# Single changes in a nanobody against an Aquificales nucleotidyltransferase domain

The binder covers a largely hydrophobic surface of helices and strands, formed mostly by the C-terminal part of the target sequence. The target is a polymerase beta nucleotidyltransferase domain-containing protein from Aquificales, and the binder is a 125-residue nanobody. All structures and binding effects described here are computed, and none is measured.

Target sequence: MISEELKSQIIEVISKHLEMDKCVVVLFGSEALGEATGRSDIDLGVDCVEPISDSVFLELERALNEEVNTLKKIDLVELSDLDEDFLLFALKGAIIWHVGRDYLRSWIKRKEPLKS

Starting binder sequence: QVQLQESGGGLVQPGGSLRLSCAASGFTSNVLLMSWVRQAPGEGREWVSYISLDGDWTYYADSVKGRFTIARDNVKNTLYLLMDSLKSDDTAVYYCARLTLVRPFGLFDDDAAVWGQGTQVTVSS

Backbone model:
């Protein structure tokens, strides 16, 4: 299990690079499923209303692995880049760490029927 | 195993009020939102209101804005819909739904929603 202290460090680093109101952050993989060992990576997924630029993404991944106080590798993926089958598998059992209000609003507006 | 049980429906006169309740059991870590949905006879489903899991964000359909209030009681693990100034157009079966994140942005999957059994609200003179 990832400590609340480690989670807070991770979220703080992410908040320096992304507009958190427009994004969701999830923990997935072995840490989310309670199957992690001491050697397991920390798998983080992010999804934002606007795509993350390649330069911002690379800098964020670097910052997560250099500024967060852990010996575990932090693997960051942008969820929109994954194929559907992997997404369904990865998000099963995922733990939502952060949900932005603008992300929710945009998500709901896209789902409302055009003629209700 | 997640189960949702709605209650509080009934027959009420126009202008009246009702409070719907949704008791939730079970736990899922990927819950994004909870919602009230209604379905009138012979019509499709209408998403009435949403609330974030922490309760800080709410959304209302235009048809109910200003008249309905969604709320969550974290101690009782219960979702509420407070309905005021009821109209005949509000007659429907009201369902509670728990919405999980199973697809990224822009995909709302009905298979990801967990539904209750529904409670009938009838507004008639």
């Amino acid at each position: 299990m990832i400590s609340e202290e480690l989670k807070s460090q991770i979220i703080e680093v992410i908040s320096k690079h992304l507009e958190m109101d427009k994004c969701v952050v999830v923990l997935f993989g072995s840490e989310a499923l309670g199957e992690a060992t001491g050697r397991s990576d920390i798998d983080l997924g992010v999804d934002c209303v606007e795509p993350i630029s390649d330069s911002v993404f690379l800098e964020l991944e670097r910052a997560l692995n250099e500024e967060v106080n852990t010996l575990k590798k932090i693997d960051l993926v942008e969820l929109s880049d994954l194929d559907e089958d992997f997404l369904l598998f990865a998000l099963k059992g995922a733990i939502i760490w952060h949900v932005g209000r603008d992300y929710l609003r945009s998500w709901i507006k896209r789902k409302e029927p055009l003629k209700s | 195993q997640v189960q949702l049980q709605e209650s509080g429906g009934g027959l009420v006169q126009p202008g009246g009020s009702l409070r719907l309740s949704c008791a939730a059991s079970g736990f899922t870590s990927n819950v994004l939102l909870m919602s009230w949905v209604r379905q009138a006879p012979g019509e499709g489903r209408e998403w009435v209101s949403y609330i974030s899991l922490d309760g800080d964000w709410t959304y209302y359909a235009d048809s109910v804005k200003g008249r309905f209030t969604i709320a969550r009681d974290n101690v009782k693990n219960t979702l509420y819909l407070l309905m005021d100034s009821l109209k005949s157009d509000d007659t429907a079966v009201y369902y509670c739904a728990r919405l999980t994140l199973v697809r990224p942005f822009g995909l709302f999957d009905d298979d990801a929603a967990v539904w209750g059994q529904g409670t009938q609200v009838t507004v008639s003179s």

Residues are numbered sequentially along each chain, without an antibody numbering scheme. In the starting model, CDR1 lies against target A94, I95, I96 and V99 and reaches the helix bearing target L104, W107 and I108. CDR2 meets the same helix, while CDR3 extends to target L79, E84, L87 and L91. Each variant makes one change to the parent sequence, the best design up to that point.

## P104L

Relative to the starting sequence, P104L strengthens the predicted interaction. The CDR3 proline rests against target L79 and L87, whereas leucine lies against target Y103 and W107 and forms a backbone hydrogen bond to W107. The pose shifts: binder V102 reaches target L88, and binder F105 trades its earlier contacts with target V49 and Y103, and a hydrogen bond to D47, for packing against D47 and L79. Leucine plausibly suits the two aromatic rings, although the rearrangement may also contribute. P104L is carried forward.

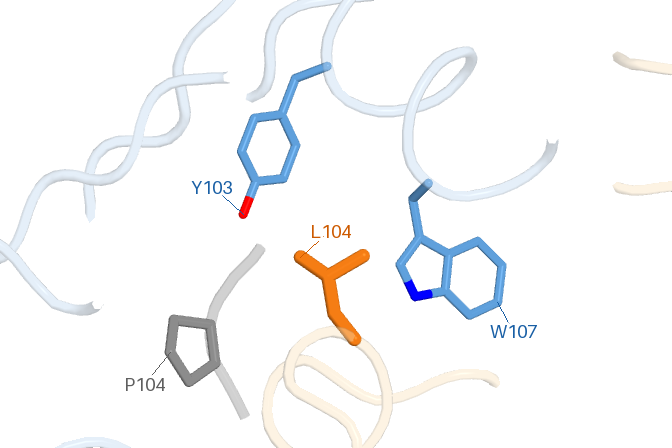
P104L with target Y103 and W107 in blue, the old side chain in gray and the new one in orange, with the earlier binder superposed on the new pose. These views use one predicted model apiece and draw its polar contacts as dashes; the text counts only contacts that most of the models share.

## F108L

Predicted affinity with F108L shows essentially no departure from the parent sequence. In the shifted pose, this CDR3 phenylalanine only grazes target L88, as does leucine, so the ring probably has little packing to lose. A new hydrogen bond from binder R103 to the backbone of target P113 brings no evident benefit. The change is not kept.

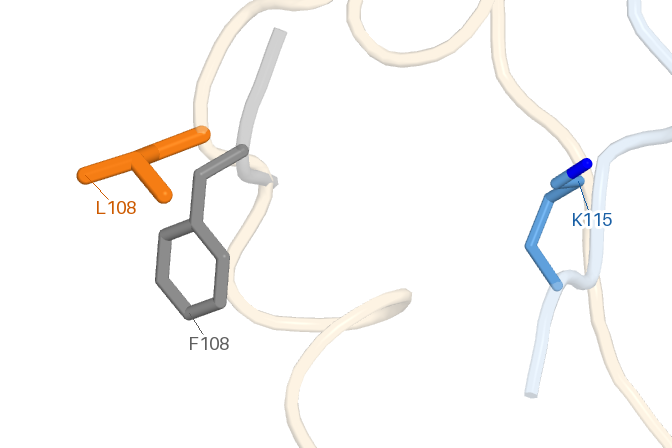
F108L shown with target K115.

## F108Y

Owing to F108Y, the modelled complex strengthens. In place of phenylalanine's marginal contact with target L88, tyrosine packs against target K115. An aromatic ring with a polar tip may suit lysine's aliphatic stem and charged end, apparently outweighing the loss of the backbone hydrogen bond from binder L104 to target W107. The parent sequence becomes P104L/F108Y.

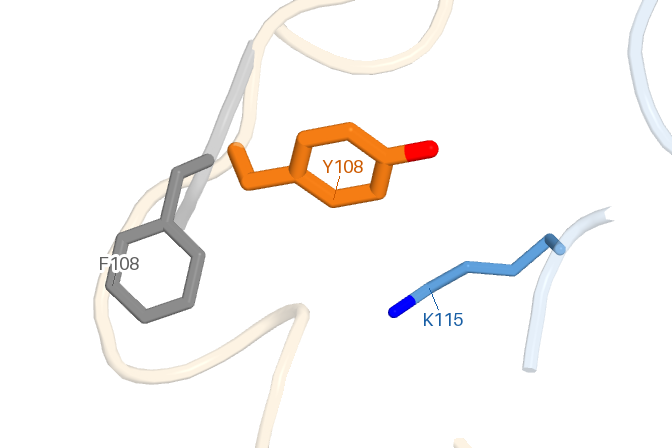
F108Y shown with target K115.

## L32A

Against the parent sequence, L32A is predicted to bind far worse. This CDR1 leucine sits on a hydrophobic patch of target I96, V99 and L104, while alanine scarcely reaches I96. Binder S29 and N30 also lose hydrogen bonds to the backbone of target A94 and L91, respectively, suggesting that leucine both covers the patch and steadies the loop. Leucine is retained.

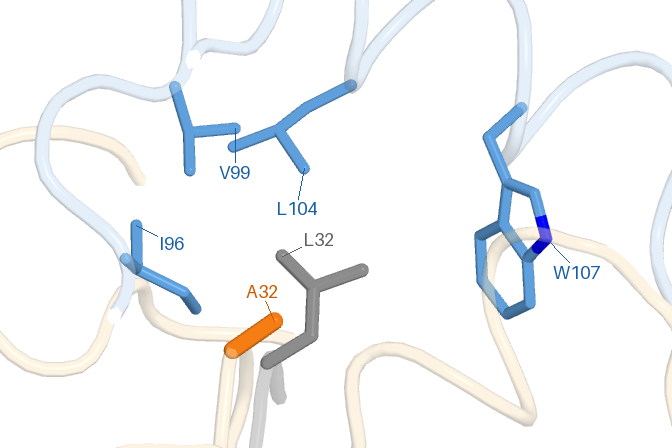
L32A with target I96, V99, L104 and W107.

## Y59Q

With Y59Q applied, binding is expected to be reduced. The CDR2 tyrosine lies against target I108, but glutamine only brushes target R105. A flexible, polar amide is probably a poor substitute for a ring against isoleucine. New contacts from binder L32 to target W107 and from binder Y50 to target P113 do not compensate, and tyrosine stays.

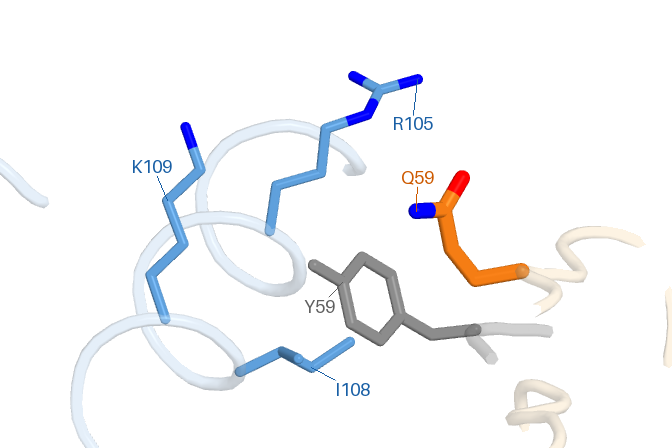
Y59Q with target R105, I108 and K109.

## L33Q

Within the binder, L33Q greatly decreases predicted affinity. The CDR1 leucine contacts target L104 and W107, a nonpolar surface where an amide would probably lack hydrogen-bond partners. The variant cannot be placed reliably on the target, so this explanation rests on the old contacts alone. The change is discarded.

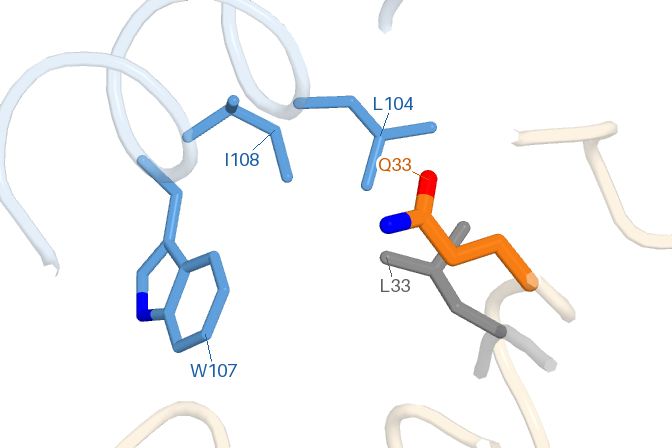
L33Q with target L104, W107 and I108.

## N30R

Relative to the parent sequence, N30R weakens the computed interaction. This CDR1 asparagine hydrogen-bonds to the backbone of target L91 and K92. Arginine makes only glancing contact with target L91, G93, A94 and I96, and binder L33 loses its packing against target W107. The short amide seems to match the distance to the target backbone better, and it is retained.

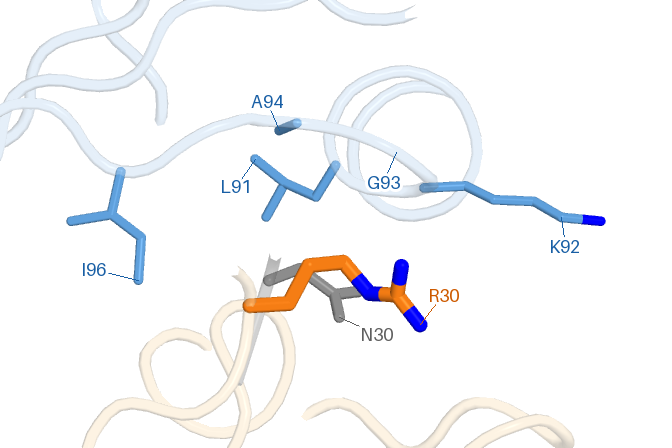
N30R with target L91, K92, G93, A94 and I96.

## R103K

Predicted affinity declines with R103K. In CDR3, arginine forms a salt bridge with target E112 and a backbone hydrogen bond to target W107. Lysine keeps neither and merely skims W107, so positive charge alone appears insufficient. Binder L33 also loses contact with target W107. Binder V102 and D109 gain contacts with target K92, and binder L104 regains its hydrogen bond, but these do not offset the losses. The parent sequence is unchanged.

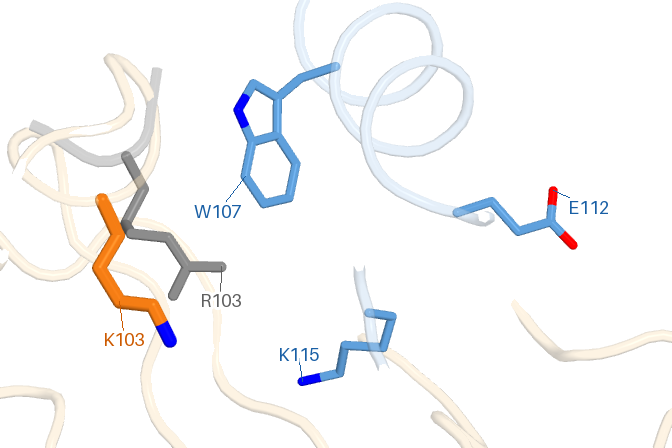
R103K with target W107, E112 and K115.

## R103P

The modelled complex grows stronger as a result of R103P. Proline gives up the salt bridge with target E112 but preserves the backbone hydrogen bond to target W107 and adds packing against target L114. Binder L99 also reaches L114, and binder D109 gains packing and a salt bridge with target K92, while binder L101 and V102 lose contact with target V26 and L91, respectively.

The E112 salt bridge thus appears dispensable. Arginine and proline share the backbone bond that lysine lacks, and proline's ring may also hold the loop in a favorable shape. The parent sequence becomes R103P/P104L/F108Y.

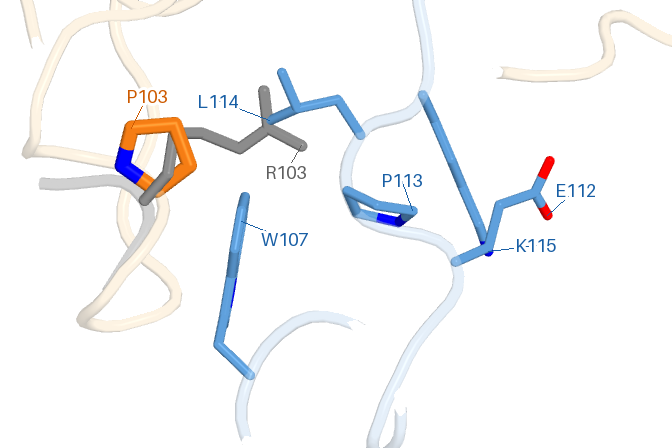
R103P with target W107, E112, P113, L114 and K115.

## S29F

Compared with the parent sequence, S29F is far worse in predicted binding. The CDR1 serine hydrogen-bonds to the backbone of target A94 and nestles against target I95. Phenylalanine does neither, making only slight contact with target I96, and binder N30 loses its bond to the backbone of target K92. The ring has no hydroxyl and is probably too bulky for this close approach. Serine stays.

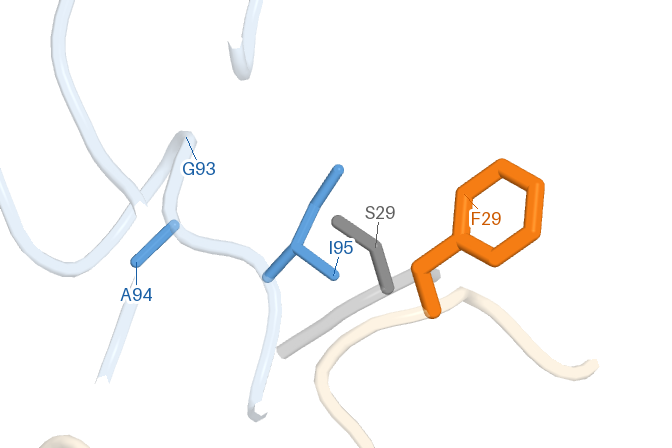
S29F with target G93, A94 and I95.

## D109P

With D109P in place, computed binding is reduced. The CDR3 aspartate lies against target L88 and K92 and forms a salt bridge with K92, whereas proline keeps only the L88 contact. Losing the charge pair likely outweighs new packing by binder W57, V102 and P103 against target R105, L91 and W107, respectively. The change is not kept.

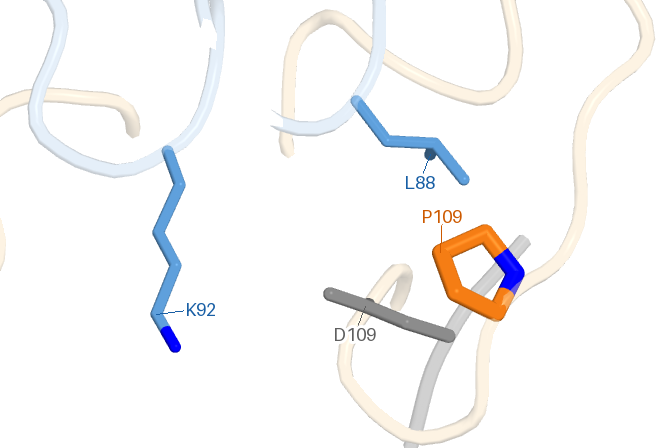
D109P with target L88 and K92.

## S29H

The S29H change decreases the binder's predicted affinity. Histidine lightly contacts target G93, A94 and I95 without reproducing serine's hydrogen bond or packing. Both larger residues fare worse here, although one is polar, which suggests that small size matters. Serine is again retained.

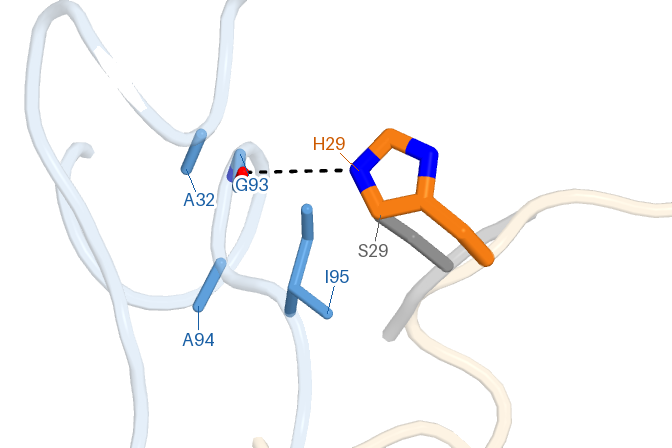
S29H with target A32, G93, A94 and I95.

## D109E

Relative to the parent sequence, D109E makes the predicted interaction weaker. Glutamate preserves the charge, yet replaces aspartate's contacts with target L88 and K92 with no persistent contact. Binder P103 also loses its backbone bond to target W107, and binder L99 moves from target L114 to W107. The extra methylene may misplace the carboxylate and disturb the loop. Aspartate stays.

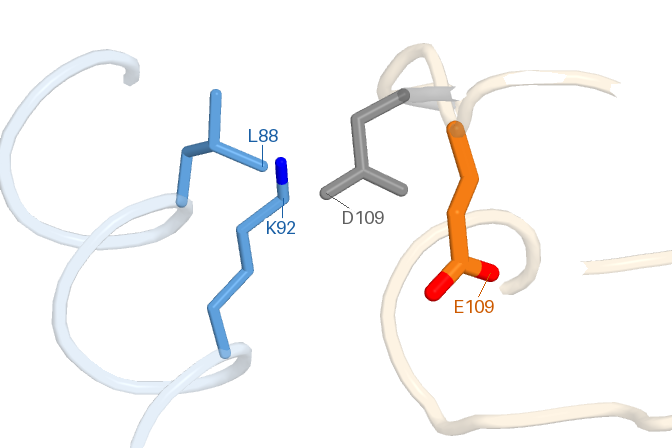
D109E with target L88 and K92.

## L104G

Predicted affinity falls steeply with L104G. Glycine removes the CDR3 side chain that rests on target Y103 and W107, and it may also loosen the loop. No dependable pose emerges for the variant, so new contacts cannot distinguish these explanations. Leucine is retained.

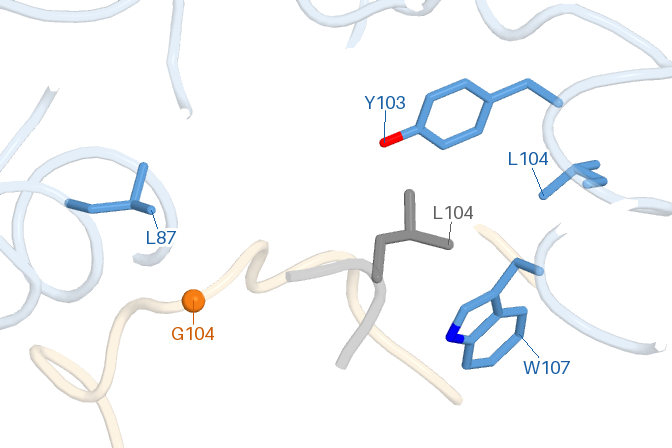
L104G with target L87, Y103, L104 and W107, with the variant superposed on the earlier design's pose.

## Y108M

With Y108M, the modelled complex remains about as strong as before. In the current parent sequence, tyrosine no longer packs against target K115 and only grazes target L88, while methionine makes no lasting contact. This position seems to matter less in the loop carrying R103P. The change is not adopted.

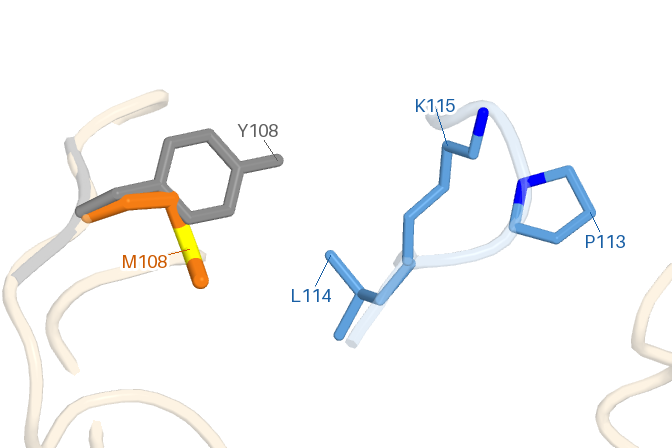
Y108M with target P113, L114 and K115.

## R103P/P104L/F108Y

The best design overall carries three changes, all in CDR3. It is predicted to bind far better than the starting sequence, and its interface is modelled with confidence.

Final binder sequence: QVQLQESGGGLVQPGGSLRLSCAASGFTSNVLLMSWVRQAPGEGREWVSYISLDGDWTYYADSVKGRFTIARDNVKNTLYLLMDSLKSDDTAVYYCARLTLVPLFGLYDDDAAVWGQGTQVTVSS

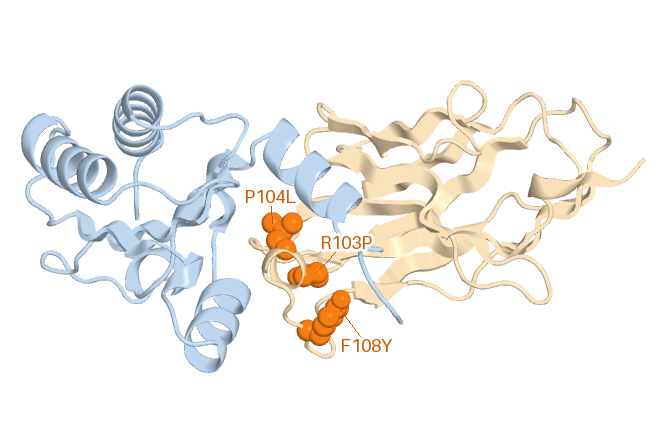
The whole final complex, with the target in pale blue, the binder in pale orange and the R103P/P104L/F108Y side chains as orange spheres.

The predictions favor hydrophobic coverage of the target helix bearing Y103, L104, W107 and I108 and of the neighboring strand. Leucines at binder positions 32, 33 and 104 and tyrosine at 59 help provide it. Proline is favored at binder 103, where it meets target L114 while keeping the backbone bond to target W107. Binder position 108 is more tolerant, and the advantage of tyrosine appears to depend on the surrounding loop.

For polar contacts, the predictions favor short side chains: binder S29 and N30 against the backbone of target L91, K92 and A94, and binder D109 paired with target K92. They disfavor bulky residues at binder 29 and 30, alanine at 32, glycine at 104, glutamine at 33 or 59, and proline at 109. Even the charge-preserving changes R103K and D109E weaken predicted binding, so side-chain reach and shape appear to matter here as well as charge.